Binder mutations at the surface of a histone deacetylase domain

The target is a histone deacetylase domain-containing protein. Its binding site is formed mostly by loops, which present prolines, aromatic rings and exposed backbone groups.

Target sequence: MYPVSVWYDDLFLAHAAPHHPERPERLQTIRRHLEQVGLAPHLHWRKPPDATHEHIAAVHSQRHIMQVEQAALRAAAMQRLVYLDPDTYVNAASFDAACRAAGAACAAVEAVATGETKRAMALVRPPGHHATRDQAMGFCLFNNIAIAARHAQRHGLARIFILDWDVHHGNGTQEIFYTDPTVFFFSVHQYPFYPGTGHWREQGADAGKGFTLNVPLPAGMGDAGYMLVWERLLAPALHTFQPDLILVSAGYDAHITDPLGGMRITTAGFAWLAQETMRYAEALGAPVVALLEGGYNPPALAESVEMTIRAMRGEALDAILATLDATPTPDEAAIIEELVRLIQPPPTA

Starting minibinder, 91 residues: MKNYILQLIIFYETKHGPKTLQFVVTSEMDEKEGPEDLQRVVKILNKVVRQGGLTVEEMVEKLEEGLAEFPEDVVKDEGEVKEVQVNLKEV

The two are predicted to dock like this:
Amino acid sequence: MYPVSVWYDDLFLAHAAPHHPERPERLQTIRRHLEQVGLAPHLHWRKPPDATHEHIAAVHSQRHIMQVEQAALRAAAMQRLVYLDPDTYVNAASFDAACRAAGAACAAVEAVATGETKRAMALVRPPGHHATRDQAMGFCLFNNIAIAARHAQRHGLARIFILDWDVHHGNGTQEIFYTDPTVFFFSVHQYPFYPGTGHWREQGADAGKGFTLNVPLPAGMGDAGYMLVWERLLAPALHTFQPDLILVSAGYDAHITDPLGGMRITTAGFAWLAQETMRYAEALGAPVVALLEGGYNPPALAESVEMTIRAMRGEALDAILATLDATPTPDEAAIIEELVRLIQPPPTA
Amino acid sequence: MKNYILQLIIFYETKHGPKTLQFVVTSEMDEKEGPEDLQRVVKILNKVVRQGGLTVEEMVEKLEEGLAEFPEDVVKDEGEVKEVQVNLKEV
């Protein structure tokens, strides 16, 4: 089995707004659940540092960093929330929480770069994958996964593969790396859906052409459909790219019970996706770092995080995986076959 | 008391290209203030979307009229609404 390090800090609970689904209870429920199932004592719990300005500035503009900080200062002064986008709140603690979330991301990739561990998870808030270089959006203030990617490269992990399995397209991460061939971005997501990007034709630009791979799926796709995505699109991309590190934007809002997504992935489905990802990583000799993104049904989120961590540990998951129906519907199969054809067009005669 | 999530995803076209907005509100309601207000907002938005031609500013104004709490001071681009996805779920 692999040791798994998990970054968490109670500061993440201070980033909060009433009437918003991105809330502290998400992490509280995960922590409680991992204790209840007896997994928590077997994990290496780590307290993250704050990201430095230099860590964040490797990804974000000075203006953006200042905007987030000033929003938190205004929220404190006015004793009310400040919104940077209609869905994206900032309270007095938000800048500090966001710096700590990015710091957890940096610490996790340092741990794998130095060989301290091969498998790490950061249980953070706010999430990151929607934040662009210059804009907070989609509940995200700083792009934790992008900051982690740049930090990993500064620590000698040159080729980074980002797997984004959140139900929403990782538009911020895509934008940041769109012209960069050293960071491969793979996103599977509901489409059309928030944030409106992620069409299969979006494949990178300039030197980055061919290093962005979007898998847009209609609502209603389930375990078997996602398994086909792993087998037909993810695995070949990983084998072709040969990364030094796999980073996972680990959202769980594709869960069948999630109130913001329209997909039908079960907890067993997430167990399979995580285990298969670890199997690919093992074959490549690549470490894996997962950072929490979305997931808005707290019990389902907690169960899915548990399955991801157990997969990271290399636990035998046969009992839960035996509950999967791996048979795609004809519509699911047809959708995936069409995407495989479109993304990998046939040779010209 | 029950909890509901209202999710609105607005796709619109600006002079700088396509953009999206998202509004997400959880609401704790008693029977008197229940989901009927949110469902009424959903019905209004679905009717307006079918008509087409609504600007983002007009959509925001209708949301402000129908929702008890709405973010203030959010800068909005001018643009024409092309599609609205509306989701109301008990949680």

All structures and outcomes described here are computational predictions, and none has been checked by experiment.

The starting binder meets the target through three strands and nearby loops. Strand 1 lies against target Phe193, Tyr194, Pro259 and Leu260. Strand 2 runs from target Pro195 past Asp87 to His19, and strand 3 hydrogen bonds to the target backbone at Pro192 and around Pro259. Each mutant is made from the best binder so far, the incumbent, and compared with it.

The mutant T26L/K89Y is predicted to bind far more weakly than the starting design. Binder Leu26 still touches target His19 but lacks the backbone hydrogen bonds of the threonine. Binder Tyr89 bonds to the backbone of target Pro259, where the lysine reached Asp258 and Gly261, and binder Gln7 loses its bond to target Leu260.

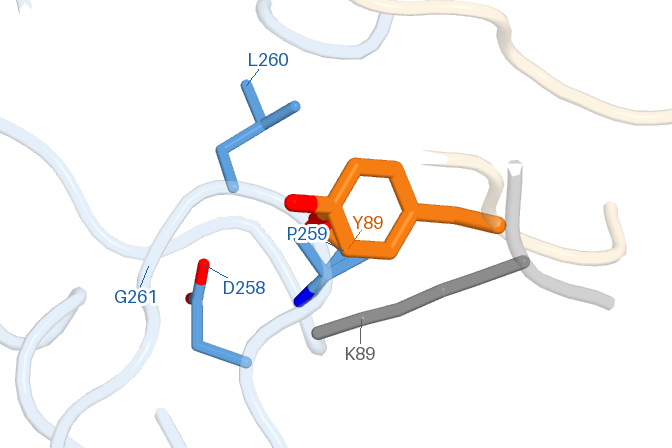
K89Y beside target Asp258, Pro259, Leu260 and Gly261, with the old side chain gray, the new one orange and target residues blue. Dashes in these pictures mark polar contacts in a single prediction; the discussion ignores those that don't recur across predictions.

With Q7F, L21V, Q22H and T26Y, the design ranks far worse. In the incumbent, Gln7, Gln22 and Thr26 hydrogen bond to target Leu260, Asp87 and His19, respectively, while binder Leu21 touches target Pro86. The mutant cannot be placed reliably on the target, so its contacts offer no explanation.

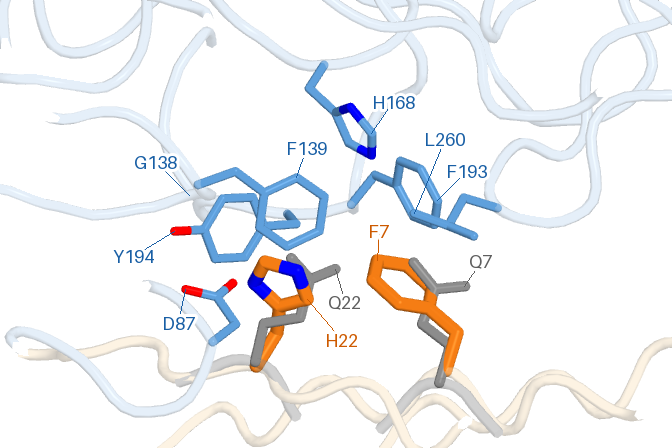
Q22H and Q7F near target Asp87, Phe139, Phe193, Tyr194 and Leu260.

Predicted affinity falls sharply with Q85S and K89M, both in strand 3. The short serine loses the glutamine's hydrogen bond to the backbone of target Pro192. Methionine stays against target Pro259 but cannot replace the lysine's bonds to Asp258 and Gly261. This suggests that the strand benefits from long side chains with polar tips.

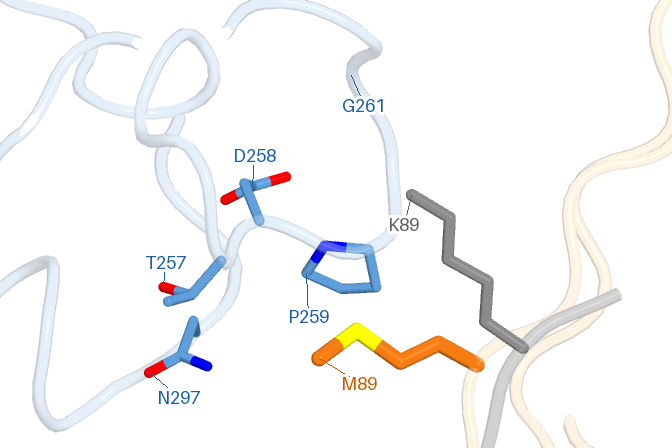
K89M beside target Asp258, Pro259 and Gly261.

The combination N3R/I5V/E69D/V74A is predicted to be advantageous and becomes the incumbent. In strand 1, Val5 touches target Leu260 as well as Pro259, and Arg3 gains contact with target Arg23 despite their like charges. Among the binder's loop residues, Asp69 grazes target His19, while Ala74 keeps target Asp85 and Pro86 but loses Tyr83. A better nonpolar fit at position 5 may contribute, although no mutation is tested alone.

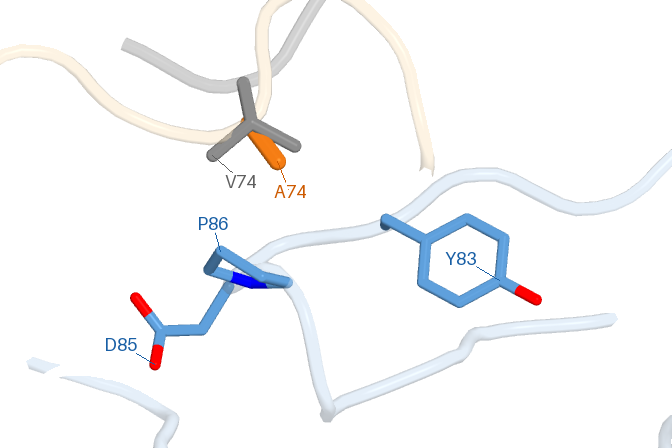
V74A beside target Tyr83, Asp85 and Pro86.

On adding M29E and R50K, the modelled interface improves, and both are carried forward. Neither loop position 29 nor position 50 in helix 1 holds a steady target contact before or after. Elsewhere, binder Gln7, Phe11 and Ala74 gain contact with target Phe193, Gly196 and Tyr83, respectively, so the benefit may be indirect.

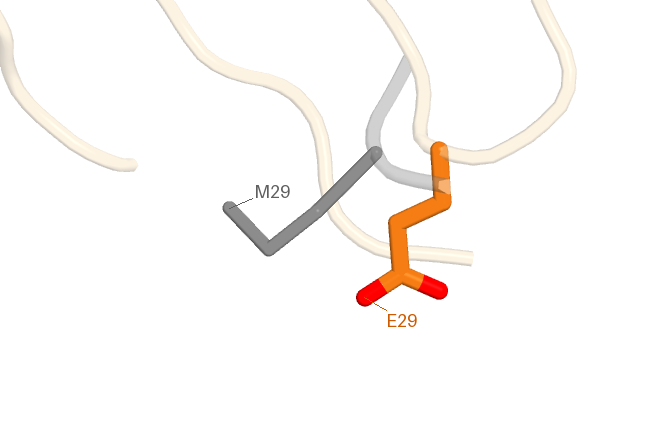
M29E, with no target residue close enough to be drawn.

R3L, Q22F, Q85Y and K89H together are predicted to be severely damaging. Binder Phe22 lies against target Asp87, Phe139 and Tyr194 but loses the hydrogen bonds to Asp87. Binder Tyr85 and His89 likewise give up bonds to the backbone of target Pro192 and Gly261, and binder Leu3 scarcely reaches target Arg23. The added ring contacts and a new salt bridge from binder Glu28 to target Arg23 apparently do not compensate.

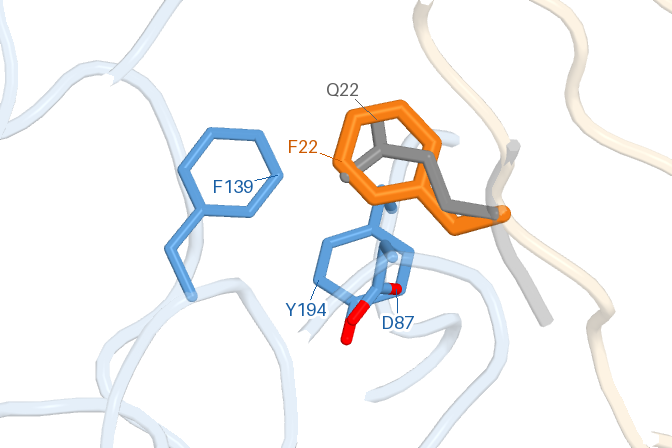
Q22F among target Asp87, Phe139 and Tyr194.

The pair F11Q/Q85A ranks far below the incumbent. Binder Phe11 in strand 1 rests against target Phe193 and Gly196, and binder Gln85 bonds to target Pro192, whereas neither replacement keeps a steady contact. The loss of the aromatic contact, the hydrogen bond or both could be responsible.

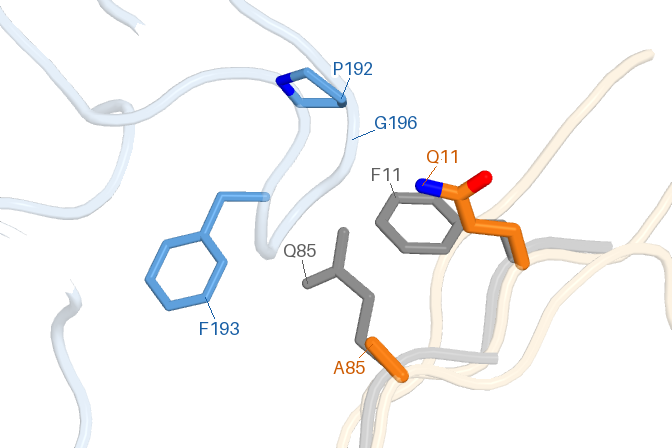
F11Q and Q85A near target Pro192, Phe193 and Gly196.

A mutant carrying G66L and E72K is predicted to bind more tightly and takes over as the incumbent. Position 66 in helix 2 and loop position 72 make no lasting target contact in either form, so contacts do not explain the gain. Leucine generally suits a helix better than glycine and might steady the fold.

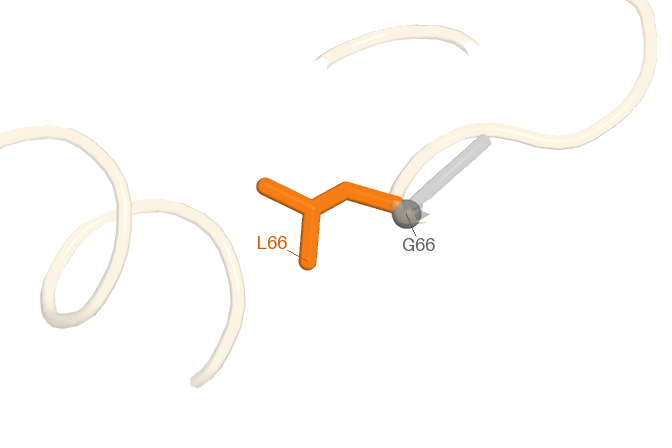
G66L, with no target residue near enough to appear.

The modelled interface deteriorates greatly with Q7R, F11A, E28L and V75N. Binder Arg7 keeps the glutamine's contacts and adds a hydrogen bond to target His168. However, Ala11 of the binder loses target Phe193 and Gly196, Asn75 loses target Pro86, and Leu28 loses a faint contact with target Arg23. The binder also shifts, and the extra bond seems insufficient to offset these changes.

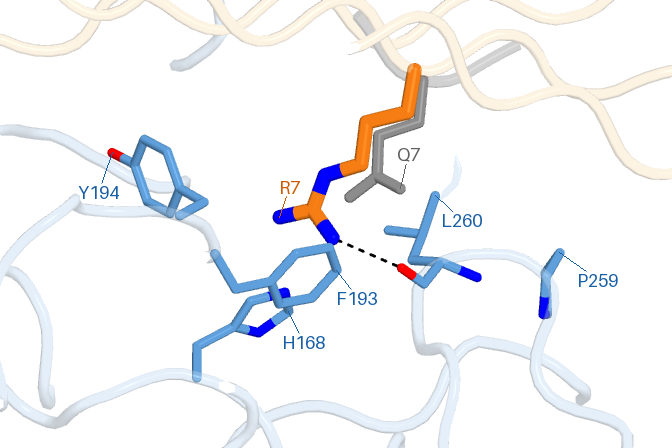
Q7R among target His168, Phe193, Tyr194 and Leu260.

R3D with E31D leaves predicted affinity about the same, and the incumbent stays. Binder Asp3 replaces a like-charge pairing with a salt bridge to target Arg23, while loop position 31 still only brushes target His19. The more attractive pairing brings no evident gain, suggesting that charge at position 3 matters little.

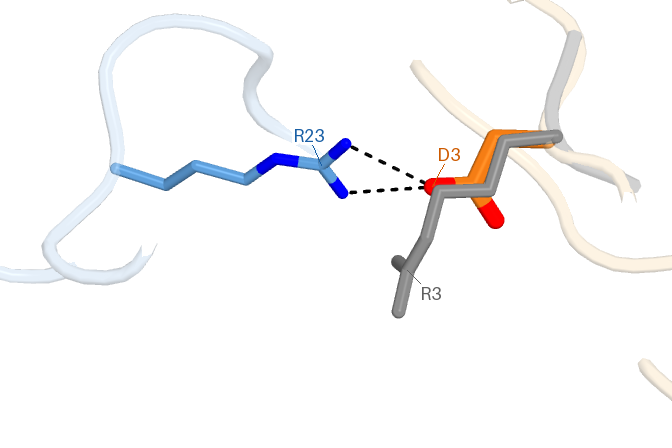
R3D beside target Arg23.

The mutant V5E/F23L/P71W/V91Q is predicted to bind much more weakly. Binder Val5 and Val91 both rest against target Pro259, which their polar replacements hardly reach. Binder Trp71 loses the proline's contacts with target Tyr83 and Pro86, although binder Leu23 gains a backbone hydrogen bond to target Asp87. Placing a carboxylate beside the nonpolar target Pro259 and Leu260 is one plausible cost.

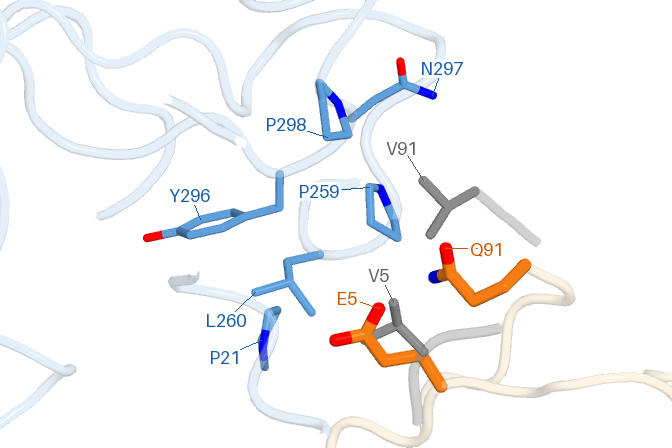
V5E and V91Q near target Pro21, Pro259, Leu260 and Asn297.

In strand 2, F23S and V25L are predicted to be tolerated, but bring no clear gain and are not kept. Binder Ser23 gives up a marginal contact with target Pro86, Leu25 sits more fully against target His19, and binder Thr26 gains a bond to the backbone of target His20. The ring at position 23 appears dispensable.

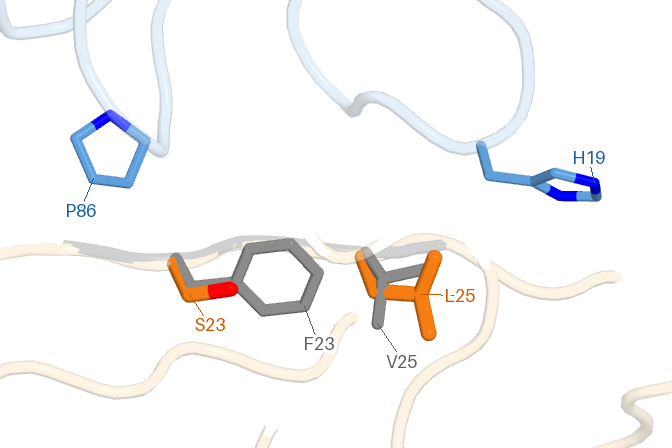
V25L and F23S beside target His19 and Pro86.

Combining T20I, Q22L, Q85V and K89R makes predicted affinity fall steeply. The nonpolar replacements remove hydrogen bonds to target Pro195, Asp87 and Pro192, respectively, and the binder moves on the site. Binder Arg89 bonds to the backbone of both target Asp258 and Gly261, so lost bonding at position 89 cannot explain this result.

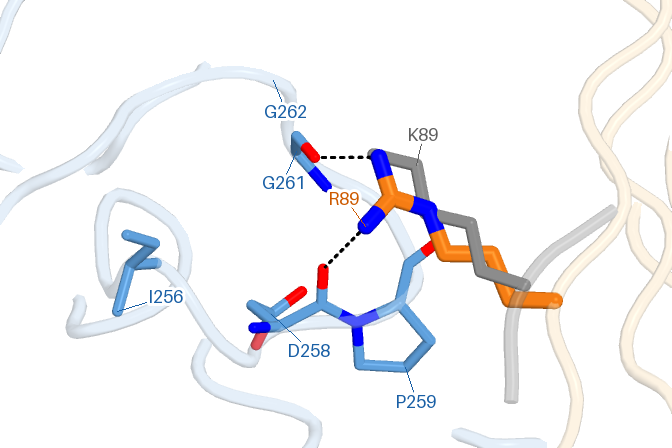
K89R beside target Asp258, Pro259, Gly261 and Gly262.

Q22A with E31D ranks about level with the incumbent, which is retained. Binder Ala22 loses the side-chain hydrogen bond to target Asp87 but preserves the bond between their backbones and the contact with target Tyr194. Binder Asp31 remains at the fringe of target His19. The backbone at position 22 may therefore matter more than the glutamine's amide.

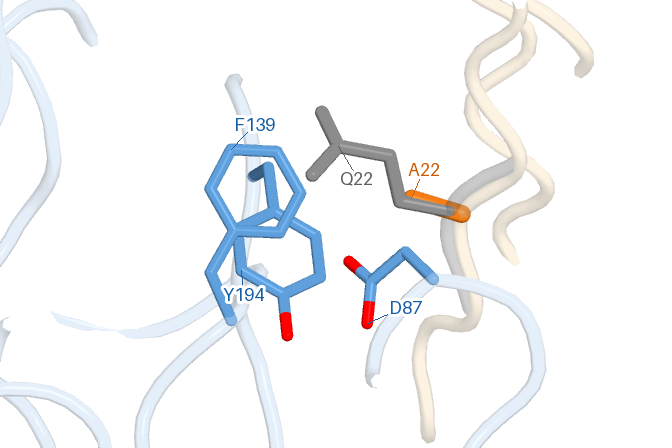
Q22A near target Asp87, Phe139 and Tyr194.

Predicted affinity is essentially unchanged by T20V and E36K, and neither is adopted. Valine resembles threonine in shape and stays against target Tyr194 and Pro195, but has no hydroxyl to bond to the Pro195 backbone. That bond appears optional. Position 36 in helix 1 has no steady target contact in either form.

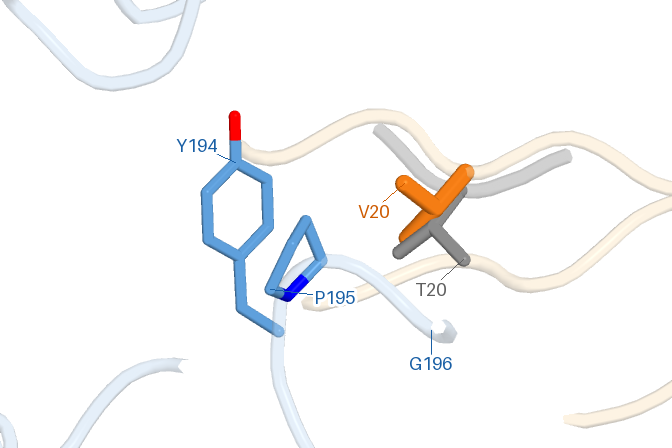
T20V beside target Tyr194, Pro195 and Gly196.

The mutations V24I and P71A are predicted to be neutral and are not carried forward. Binder Ile24 keeps target Pro21 and Phe139 while exchanging His20 for Leu260, consistent with a patch that accepts either branched side chain. Binder Ala71 loses target Tyr83 and Pro86, which binder Pro35 and Phe23 now touch, perhaps in compensation.

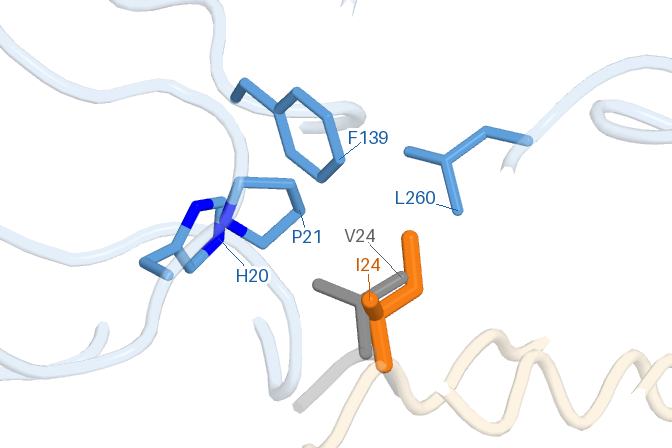
V24I among target His20, Pro21, Phe139 and Leu260.

With F11V, T20S, Q85A and N87W, the modelled interface deteriorates markedly. Binder Val11 and Ala85 lose their predecessors' contacts with target Phe193, Gly196 and Pro192. Binder Ser20 keeps the hydrogen bond to target Pro195 but loses the threonine's close nonpolar fit. Binder Trp87 meets target Phe193 more fully than asparagine does, apparently without making up the deficit.

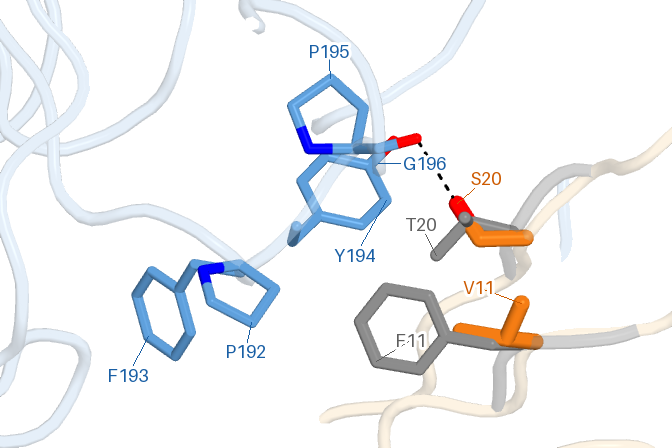
T20S and F11V along the target loop from Pro192 to Gly196.

The best design is the incumbent established by G66L/E72K, which also carries N3R, I5V, M29E, R50K, E69D and V74A. It ranks far better than the start, and its interface is predicted with confidence.

Final sequence: MKRYVLQLIIFYETKHGPKTLQFVVTSEEDEKEGPEDLQRVVKILNKVVKQGGLTVEEMVEKLEELLADFPKDAVKDEGEVKEVQVNLKEV

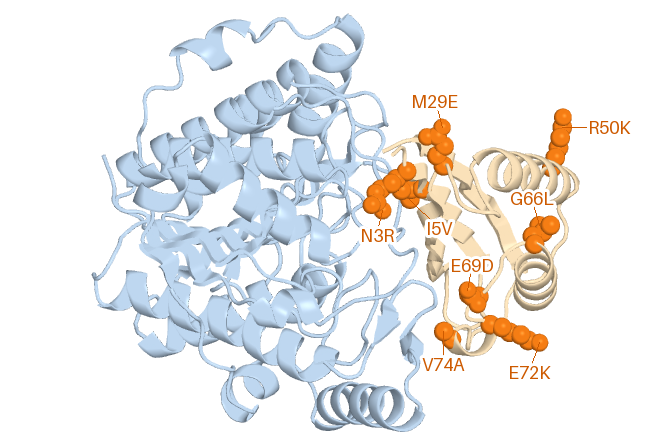
The final complex, with the target pale blue, the binder pale orange and side chains that differ from the start as orange spheres.

The predictions favor a binder whose strands cover the target's nonpolar loop surfaces and hydrogen bond to their exposed backbone. Binder Ile9 and the aromatic Phe11 cover target Phe193 and its neighbors. Compact nonpolar side chains at binder positions 5 and 91 suit target Pro259, and valine or isoleucine at position 24 suits target Pro21 and Phe139. The favored polar residues are binder Gln7, Thr26, Gln85 and Lys89, which bond to the backbone of target Leu260, His19, Pro192 and Gly261, respectively, with Thr26 using its own backbone.

The predictions disfavor replacing these polar residues or Phe11. Every mutant that does so ranks far worse, even when it gains other contacts, although each carries several mutations and the individual costs remain uncertain. There is more freedom at binder positions 3, 20, 23 and 71. Position 22 accepts alanine with its backbone bond intact, whereas histidine, phenylalanine and leucine there occur only in much poorer mutants. Overall, the predictions favor preserving the central contacts and seeking gains at the rim of the interface and in the binder's supporting helices and loops.